# A helical minibinder against a Jiangella peptidase

The starting design was a 71-residue minibinder that laid two helices against a peptidase M15B domain-containing protein from Jiangella. Every structure and binding outcome described here was computed, and none was measured in an assay.

Target sequence, possibly a single domain: MTPSPTPTPTPTPTPTPTPAPTSTGFPPIEGCDATPADDDVPNGELSDAHLCPIGEEHQLQPEAAAAFVALDAYYRAETGESLVACVTDSYRSYDEQVDVADRKPGLAAVPGTSNHGWGLAVDIGCGANTFEGQLYGWLDAHAEDFGWHNPGWAQPGGSNPESWHWEYDSSLLP

Starting binder: GLSILELVAILRYLKRQLARAEAAGSSASIRALIASLLAQIRYVRQLIQQRAQEYFERWRRDPNGRRRRRR

The two are predicted to dock like this:
């Protein structure tokens, strides 16, 4: 790659180099002070200290949030569409899961067992509602560059196929 | 500056070079190359996040990008 975008840039010393990142993923969203949850926090018991908003009233643990915002910006740059607008679920607290289980007996995960109780998962609708949808194909081609994937159990041929279910790779957490 | 599309293309290139270096062995020169590639990947991720934050801030302020109302 040899882009030379500047015919004669004025030197701009303004960006002080950011110190080396403290994690292996994308750097934190500006304005979010949240920290990763400790391993012993129970499912659905994350406090606001461990969650960053990603837009549209959804939230995730900080490194998952940072990566998702970057993925969304890439999607918008390629397509002109919002990926966040397609998110139908993100972090779900224990109490929220109790409310869902009460409204949908037999259809909701038992409180304390939801994949969304860790702040590392999203459900994505729009064209990701099916494995043949255009958004699923796009995510399958690009999301792993940002640490997001459709886990093996959720893929076609997995134990519980769910095209909409995407997770941040927990091995990238500090 | 580079666009987010260009930055992601660079990230992919660097990740491919990292995979090649990791497969090539463990000599001192290979370890130095790996360290350099990791530093470049970290820097490119920083730039991608800066572009994402600029885009996210414009989205929040754009009247067409205001949060959807919930019922």
């Amino acid at each position: 790659m040899t882009p030379s975008p500047t015919p004669t840039p004025t030197p701009t010393p303004t960006p002080t180099p950011t110190p080396a990142p403290t994690s292996t993923g994308f750097p934190p969203i500006e304005g979010c002070d949240a920290t990763p949850a400790d391993d012993d926090v129970p499912n659905g018991e994350l406090s606001d200290a461990h969650l960053c908003p990603i837009g549209e009233e959804h939230q995730l643990q900080p490194e998952a949030a940072a990566a998702f915002v970057a993925l969304d910006a890439y999607y918008r740059a390629e397509t002109g569409e919002s990926l966040v607008a397609c998110v139908t679920d993100s972090y779900r607290s224990y109490d929220e899961q109790v409310d869902v289980a009460d409204r949908k007996p037999g259809l909701a995960a038992v409180p304390g067992t939801s994949n969304h109780g860790w702040g590392l998962a999203v459900d994505i609708g729009c064209g990701a509602n099916t494995f043949e949808g255009q958004l699923y194909g796009w995510l399958d081609a690009h999301a792993e560059d940002f640490g997001w994937h459709n886990p093996g159990w959720a893929q076609p041929g997995g134990s519980n196929p769910e095209s909409w279910h995407w997770e941040y790779d927990s091995s990238l957490l500090p | 500056g580079l666009s987010i599309l260009e930055l992601v293309a660079i990230l992919r290139y660097l990740k491919r070079q990292l995979a090649r270096a990791e497969a090539a062995g463990s000599s001192a020169s290979i370890r130095a190359l790996i360290a350099s590639l990791l530093a470049q990947i970290r820097y490119v991720r920083q730039l991608i996040q800066q572009r994402a934050q600029e885009y996210f801030e414009r989205w929040r302020r754009d009247p067409n990008g205001r949060r959807r109302r919930r019922r």

The binder's first helix set I4, L5 and V8 against the target helix bearing Y74, while its R12 and K15 reached target D145. Its second helix ran from the target loop around F26 and P27, met by binder R45, I48 and Q49, to target V69, A73 and R76, met by binder A52, Y55 and W59. Each variant carried replacements in the running best, initially this design.

## The polar patch and the binder's tail

Under R to A at position 12, predicted affinity fell sharply. The arginine had lain against target Y74, hydrogen bonded to Y74 and H142, and formed a salt bridge with D145. Alanine can make none of those polar interactions, which may explain why the binder could no longer be placed reliably.

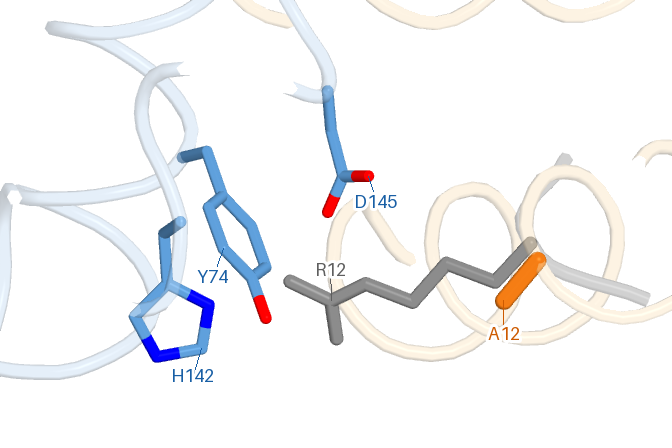
R to A at position 12, overlaid on the earlier pose near target Y74, H142 and D145, with the old side chain gray, the new one orange and target residues blue. Only one of the repeated predictions is pictured each time, with dashes for its possible hydrogen bonds; the description keeps to bonds found in a majority of the models.

Relative to the running best, R to A at position 68 with R to H at position 70 was predicted to bind far worse. No dependable pose emerged. Binder R68, in the third helix, had made no steady contact, and R70, in the terminal loop, only grazed target E56, so the contacts do not explain the loss.

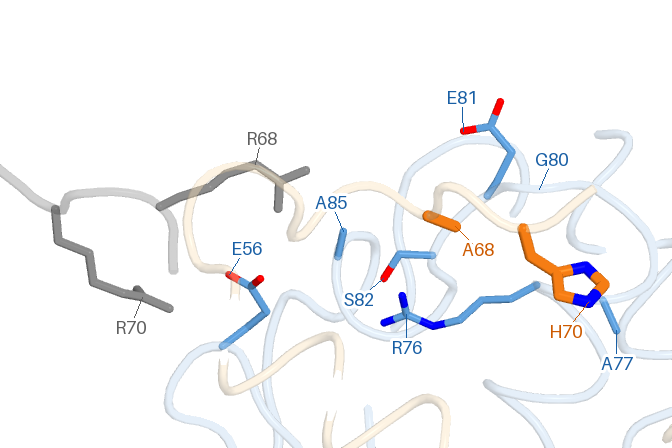
R to A at position 68 and R to H at position 70, overlaid on the earlier pose near target E56, R76 and E81.

## Along the target's central helix

With F to N at position 56, the binder was expected to bind much less strongly. The phenylalanine, on the second helix, had rested against target I54. Giving up that hydrophobic contact for a small amide may have been costly in this setting, and the pose became uncertain.

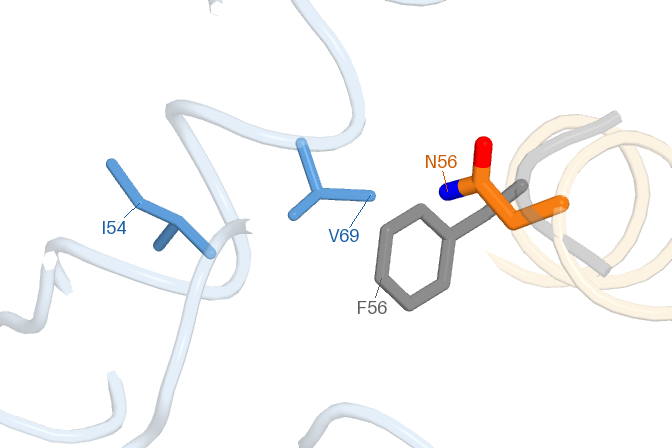
F to N at position 56, overlaid on the earlier pose near target I54 and V69.

Under L to Q at position 5, modelled affinity hardly moved, and the starting design was kept. Leucine had touched target Y74, A77 and E78. Glutamine retained Y74 and A77 and hydrogen bonded to the A77 backbone, while the pose shifted and binder F56 met target V69. The gains may have offset the lost packing.

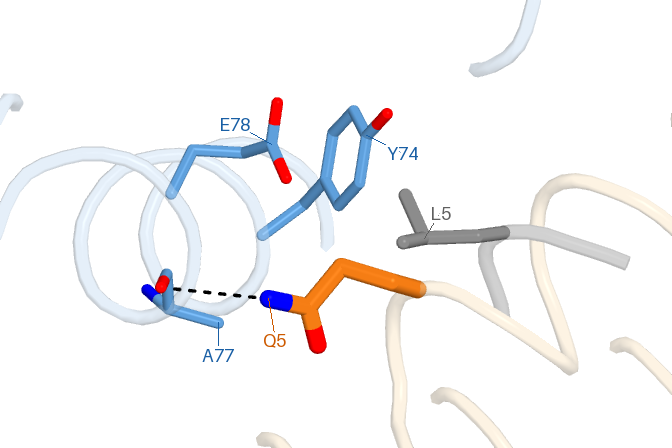
L to Q at position 5, beside target Y74, A77 and E78.

Relative to the running best, Y to M at position 55 with F to N at position 56 was predicted to bind better, and both were carried forward. Methionine kept the tyrosine's contacts with target A73 and R76 and added A77, while asparagine left I54 and brushed V69 and R76. Elsewhere, binder V8 gained target F146, and binder K15 lost its salt bridge to D145.

A flexible methionine plausibly fits over these small alanines better than a rigid ring. Since N56 alone had fared badly, its effect evidently depended on its neighbor, although M55 was never tried without it.

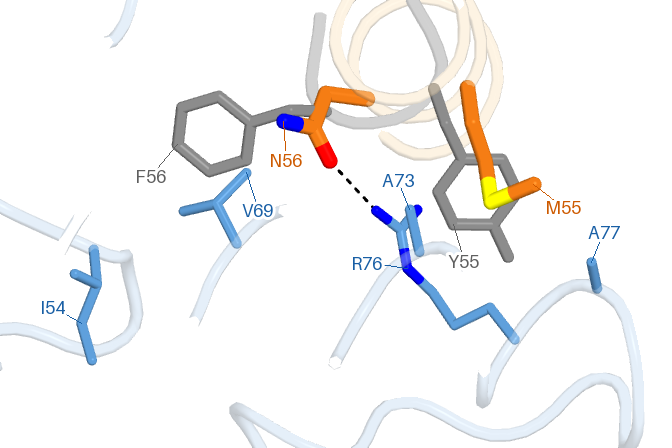
Y to M at position 55 and F to N at position 56, beside target I54, V69, A73, R76 and A77.

## The proline loop and the polar patch

With R to K at position 12 and Q to F at position 49, the binder was predicted to bind less strongly. Lysine kept the links to target H142 and D145 but lost Y74. Phenylalanine spread over target P27, P28, I29, A66 and V69, giving up the glutamine's hydrogen bonds to the P27 and A66 backbone. Binder V8 also lost F146, and K15 traded a backbone hydrogen bond to D145 for a salt bridge. This variant alone could not apportion the loss.

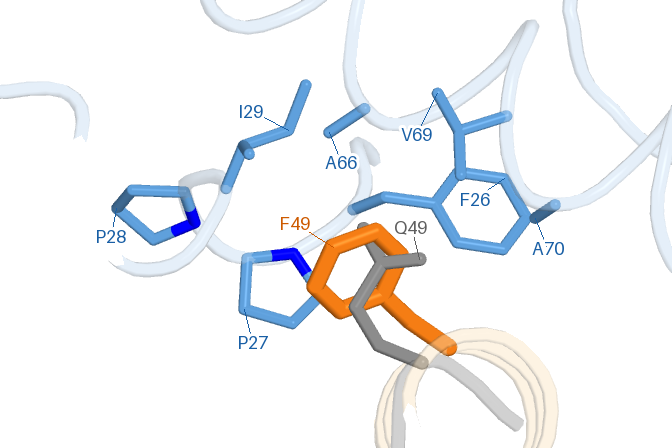
Q to F at position 49, among target P27, P28, I29, A66 and V69.

Under L to N at position 11, computed affinity dropped steeply. This first-helix leucine had only skimmed target F26 and D145, and asparagine skimmed D145 alone. Binder R12 lost its hydrogen bond to Y74 and its packing against D145, though binder R45 gained a bond to the D145 backbone. Asparagine is polar and a poor helix former, so it may have unsettled the helix presenting R12.

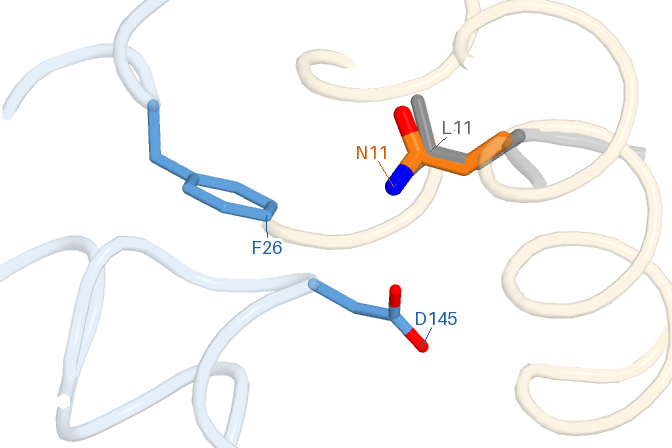
L to N at position 11, near target F26 and D145.

Relative to the running best, Q to F at position 49 by itself was expected to bind far worse. The model found no convincing placement. A phenyl ring cannot replace the amide's hydrogen bonds to the backbone of target P27 and A66, and those bonds may have fixed the second helix in position.

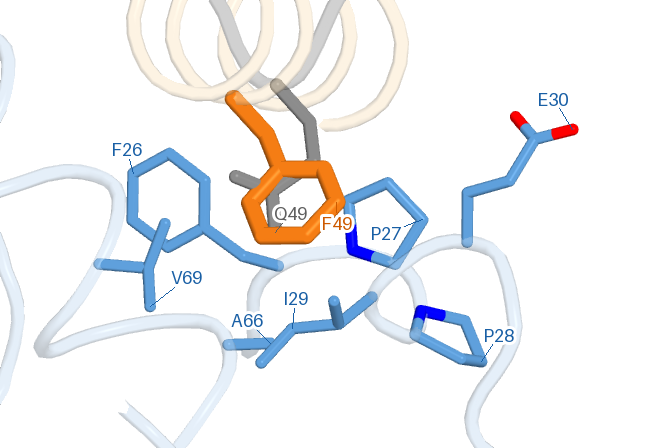
Q to F at position 49, overlaid on the earlier pose near target F26, P27, A66 and V69.

With L to I at position 5 and Q to F at position 49, the binder was expected to bind far less strongly. The pose was again unresolved, so I5 could not be compared with the leucine against target Y74, A77 and E78. F49 had been enough for such a loss by itself.

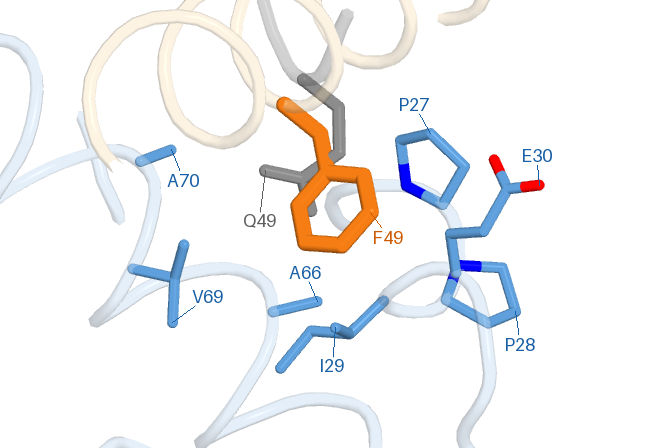
Q to F at position 49, overlaid on the earlier pose near target P27, I29, A66 and V69.

## The second helix and the tail

Under M to Y at position 55 with N to D at position 64, predicted affinity fell a long way. No trustworthy pose remained. Binder N64, in the third helix, had no steady contact, whereas M55 had covered target A73, R76 and A77. The variant recreated the Y55 and N56 pairing that had fared poorly before, making tyrosine the likelier cause, though D64 could have contributed.

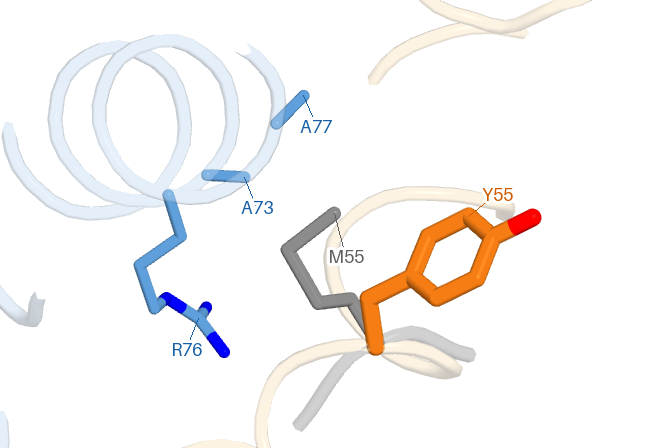
M to Y at position 55, overlaid on the earlier pose near target A73, R76 and A77.

Relative to the running best, R to E at position 68 was predicted to bind about the same and was not kept. Neither side chain held a steady contact with the target, consistent with a position indifferent to charge reversal.

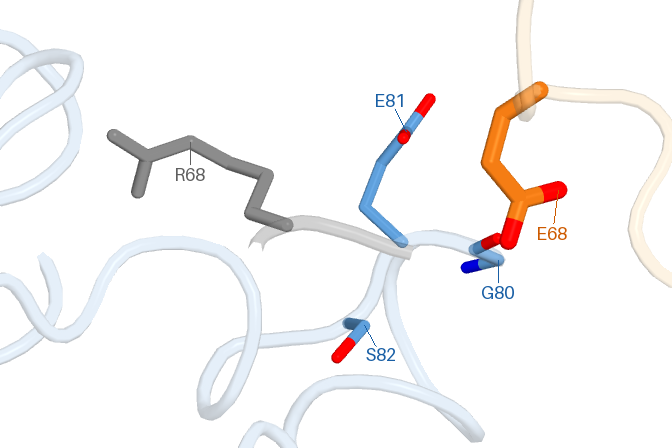
R to E at position 68, with the old binder overlaid on the new pose, near target G80, E81 and S82.

With Q to W at position 46 and M to V at position 55, the binder was predicted to bind less strongly. Tryptophan touched target P27, just as glutamine had. Valine kept only target A73, losing R76 and A77. Its shorter reach seems the simplest explanation, but the replacements were not separated.

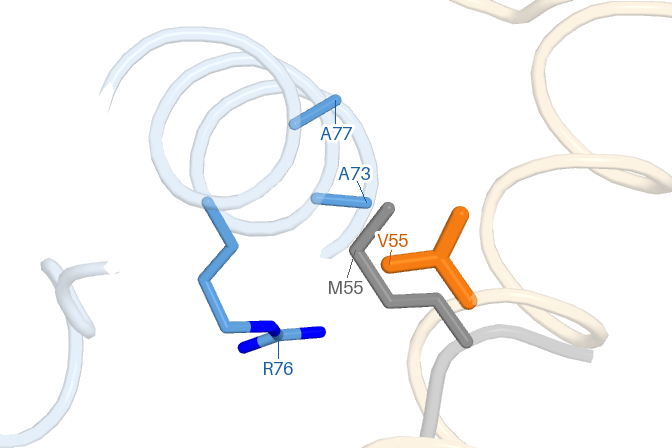
M to V at position 55, beside target A73, R76 and A77.

Under R to W at position 68, modelled affinity stayed roughly level, and arginine was retained. The indole settled against target R76 and S82, where arginine had made no lasting contact, but this extra surface apparently added little.

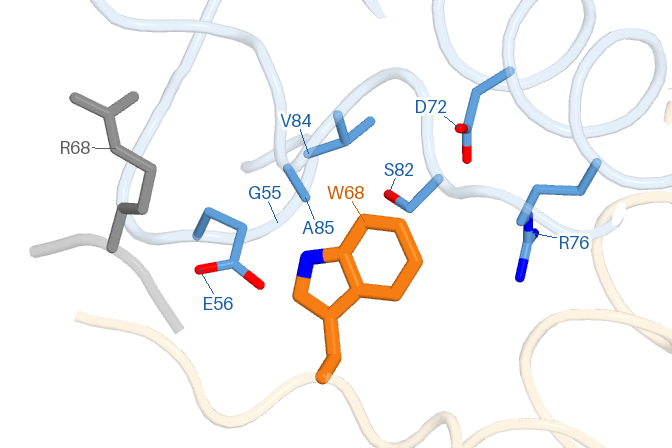
R to W at position 68, with the old binder overlaid on the new pose, near target D72, R76 and S82.

Relative to the running best, Q to M at position 46 with R to Q at position 70 was expected to bind much the same, and neither was kept. Methionine touched target P27 more lightly than glutamine had, and position 70 had no steady contact before or after. Both positions looked peripheral.

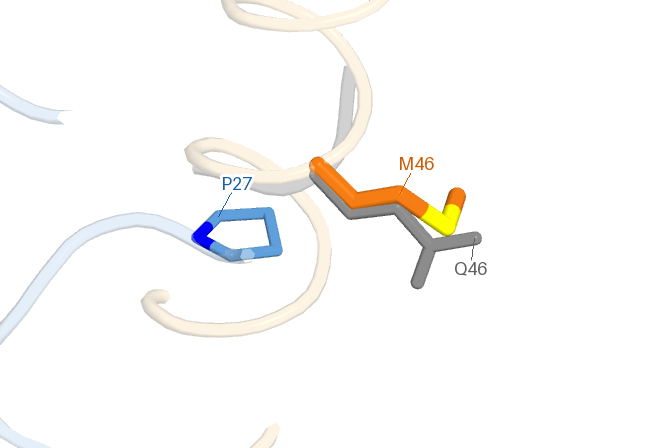
Q to M at position 46, beside target P27.

## Backbone and side-chain hydrogen bonds

With Q to A at position 49, the binder was expected to bind much less strongly, and its placement became unreliable. Alanine removed the bonds to the target P27 and A66 backbone without adding bulk. With small and large nonpolar residues both faring badly, the missing amide was a better common explanation than crowding.

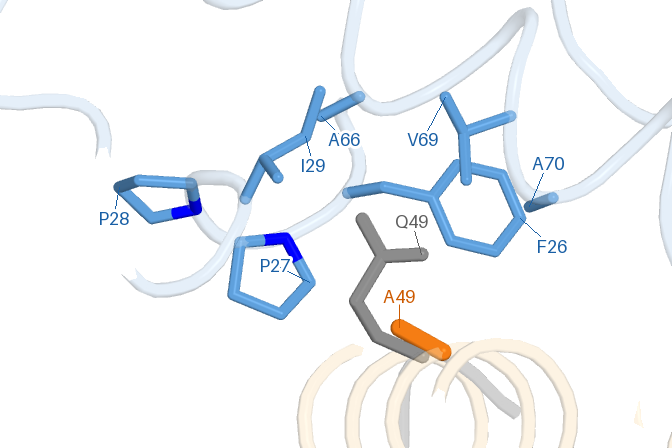
Q to A at position 49, overlaid on the earlier pose near target F26, P27, A66 and V69.

Under R to K at position 12 alone, predicted affinity rose, and this became the running best. Lysine kept the hydrogen bond to target H142 and the salt bridge with D145, while giving up Y74 and the packing against D145. Binder K15 now leaned against D145 instead of bonding to its backbone.

Set beside alanine, this suggested that a positive group reaching H142 and D145 mattered more than the Y74 contact, though the contacts do not show why lysine beat arginine. It also pointed to F49 as the liability in their earlier pairing.

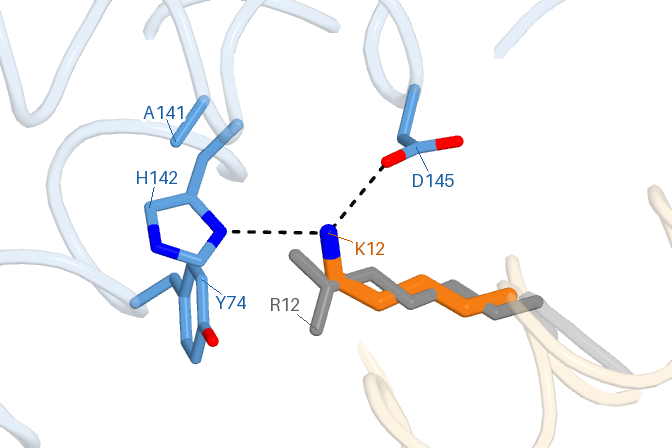
R to K at position 12, beside target Y74, A141, H142 and D145.

## Hydrophobic packing on both helices

Relative to the running best, now carrying K12, L to I at position 5 with Q to F at position 49 was predicted to bind far worse. Isoleucine matched the leucine's contacts with target Y74, A77 and E78, and binder K15 regained its salt bridge to D145. Phenylalanine lay against target F26, P27, P28, I29 and A66, but this broad packing apparently could not repay the lost backbone hydrogen bonds.

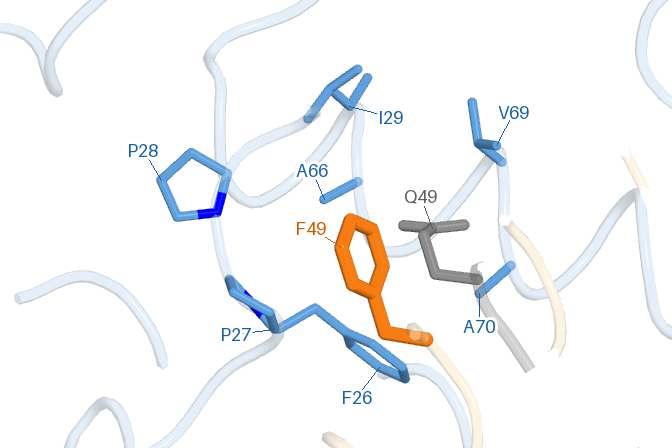
Q to F at position 49, among target F26, P27, P28, I29 and A66.

With L to I at position 5 and L to N at position 11, the binder was predicted to bind far less strongly. Isoleucine again preserved the leucine's contacts, while asparagine lost the light touch on target F26. Binder R45 gained a bond to the target D145 backbone and lost G25. N11 had been damaging alone and was the likelier cause, although I5 was never isolated.

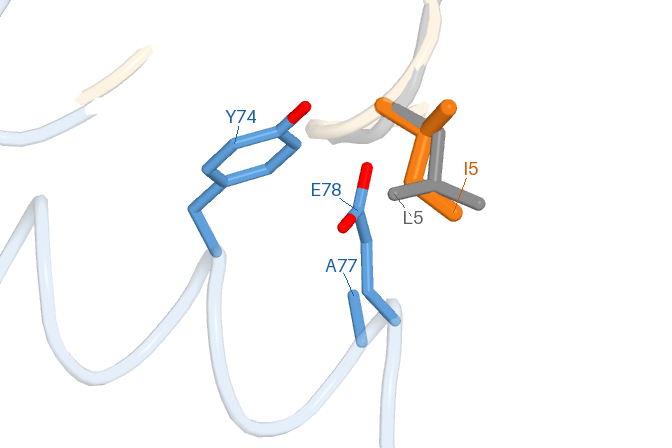
L to I at position 5, beside target Y74, A77 and E78.

## What this target wants

The best design overall carried R to K at position 12, Y to M at position 55 and F to N at position 56. It was predicted to bind far better than the start, with a confidently modelled interface in which binder N56 hydrogen bonded to target R76.

Final binder: GLSILELVAILKYLKRQLARAEAAGSSASIRALIASLLAQIRYVRQLIQQRAQEMNERWRRDPNGRRRRRR

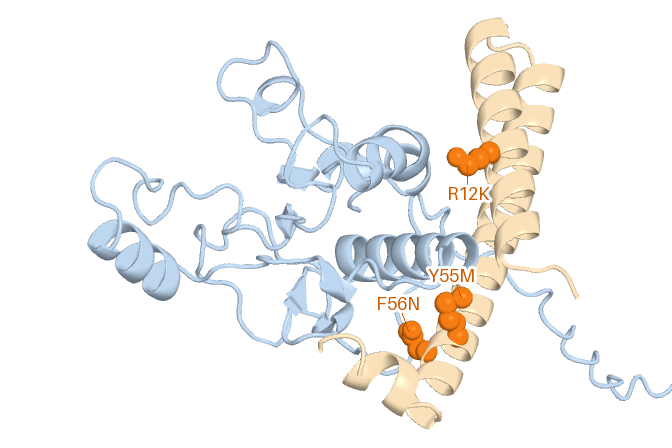
The final complex, with the target pale blue, the binder pale orange and the side chains that differ from the start as orange spheres.

The predictions favored two polar anchors on the binder: glutamine at position 49, bonding to the target backbone at P27 and A66, and a positive residue at position 12, preferably lysine, meeting H142 and D145. Between them, binder I4, L5 and V8 covered target A73, Y74 and F146, while R45 and I48 lay against the F26 loop. Over target A73, R76 and A77, the models preferred a long, flexible methionine at position 55, paired with N56. Leucine was favored at position 11 despite its slight contact.

The predictions argued against alanine at position 12, phenylalanine or alanine at 49, asparagine at 11, and N56 beside Y55, and less firmly against valine at 55. Positions 5, 46, 68 and 70 accepted some replacements without predicted gain, though A68 with H70 fared badly. Above all, the models favored keeping the backbone hydrogen bonds at the proline loop over covering it with more hydrophobic surface.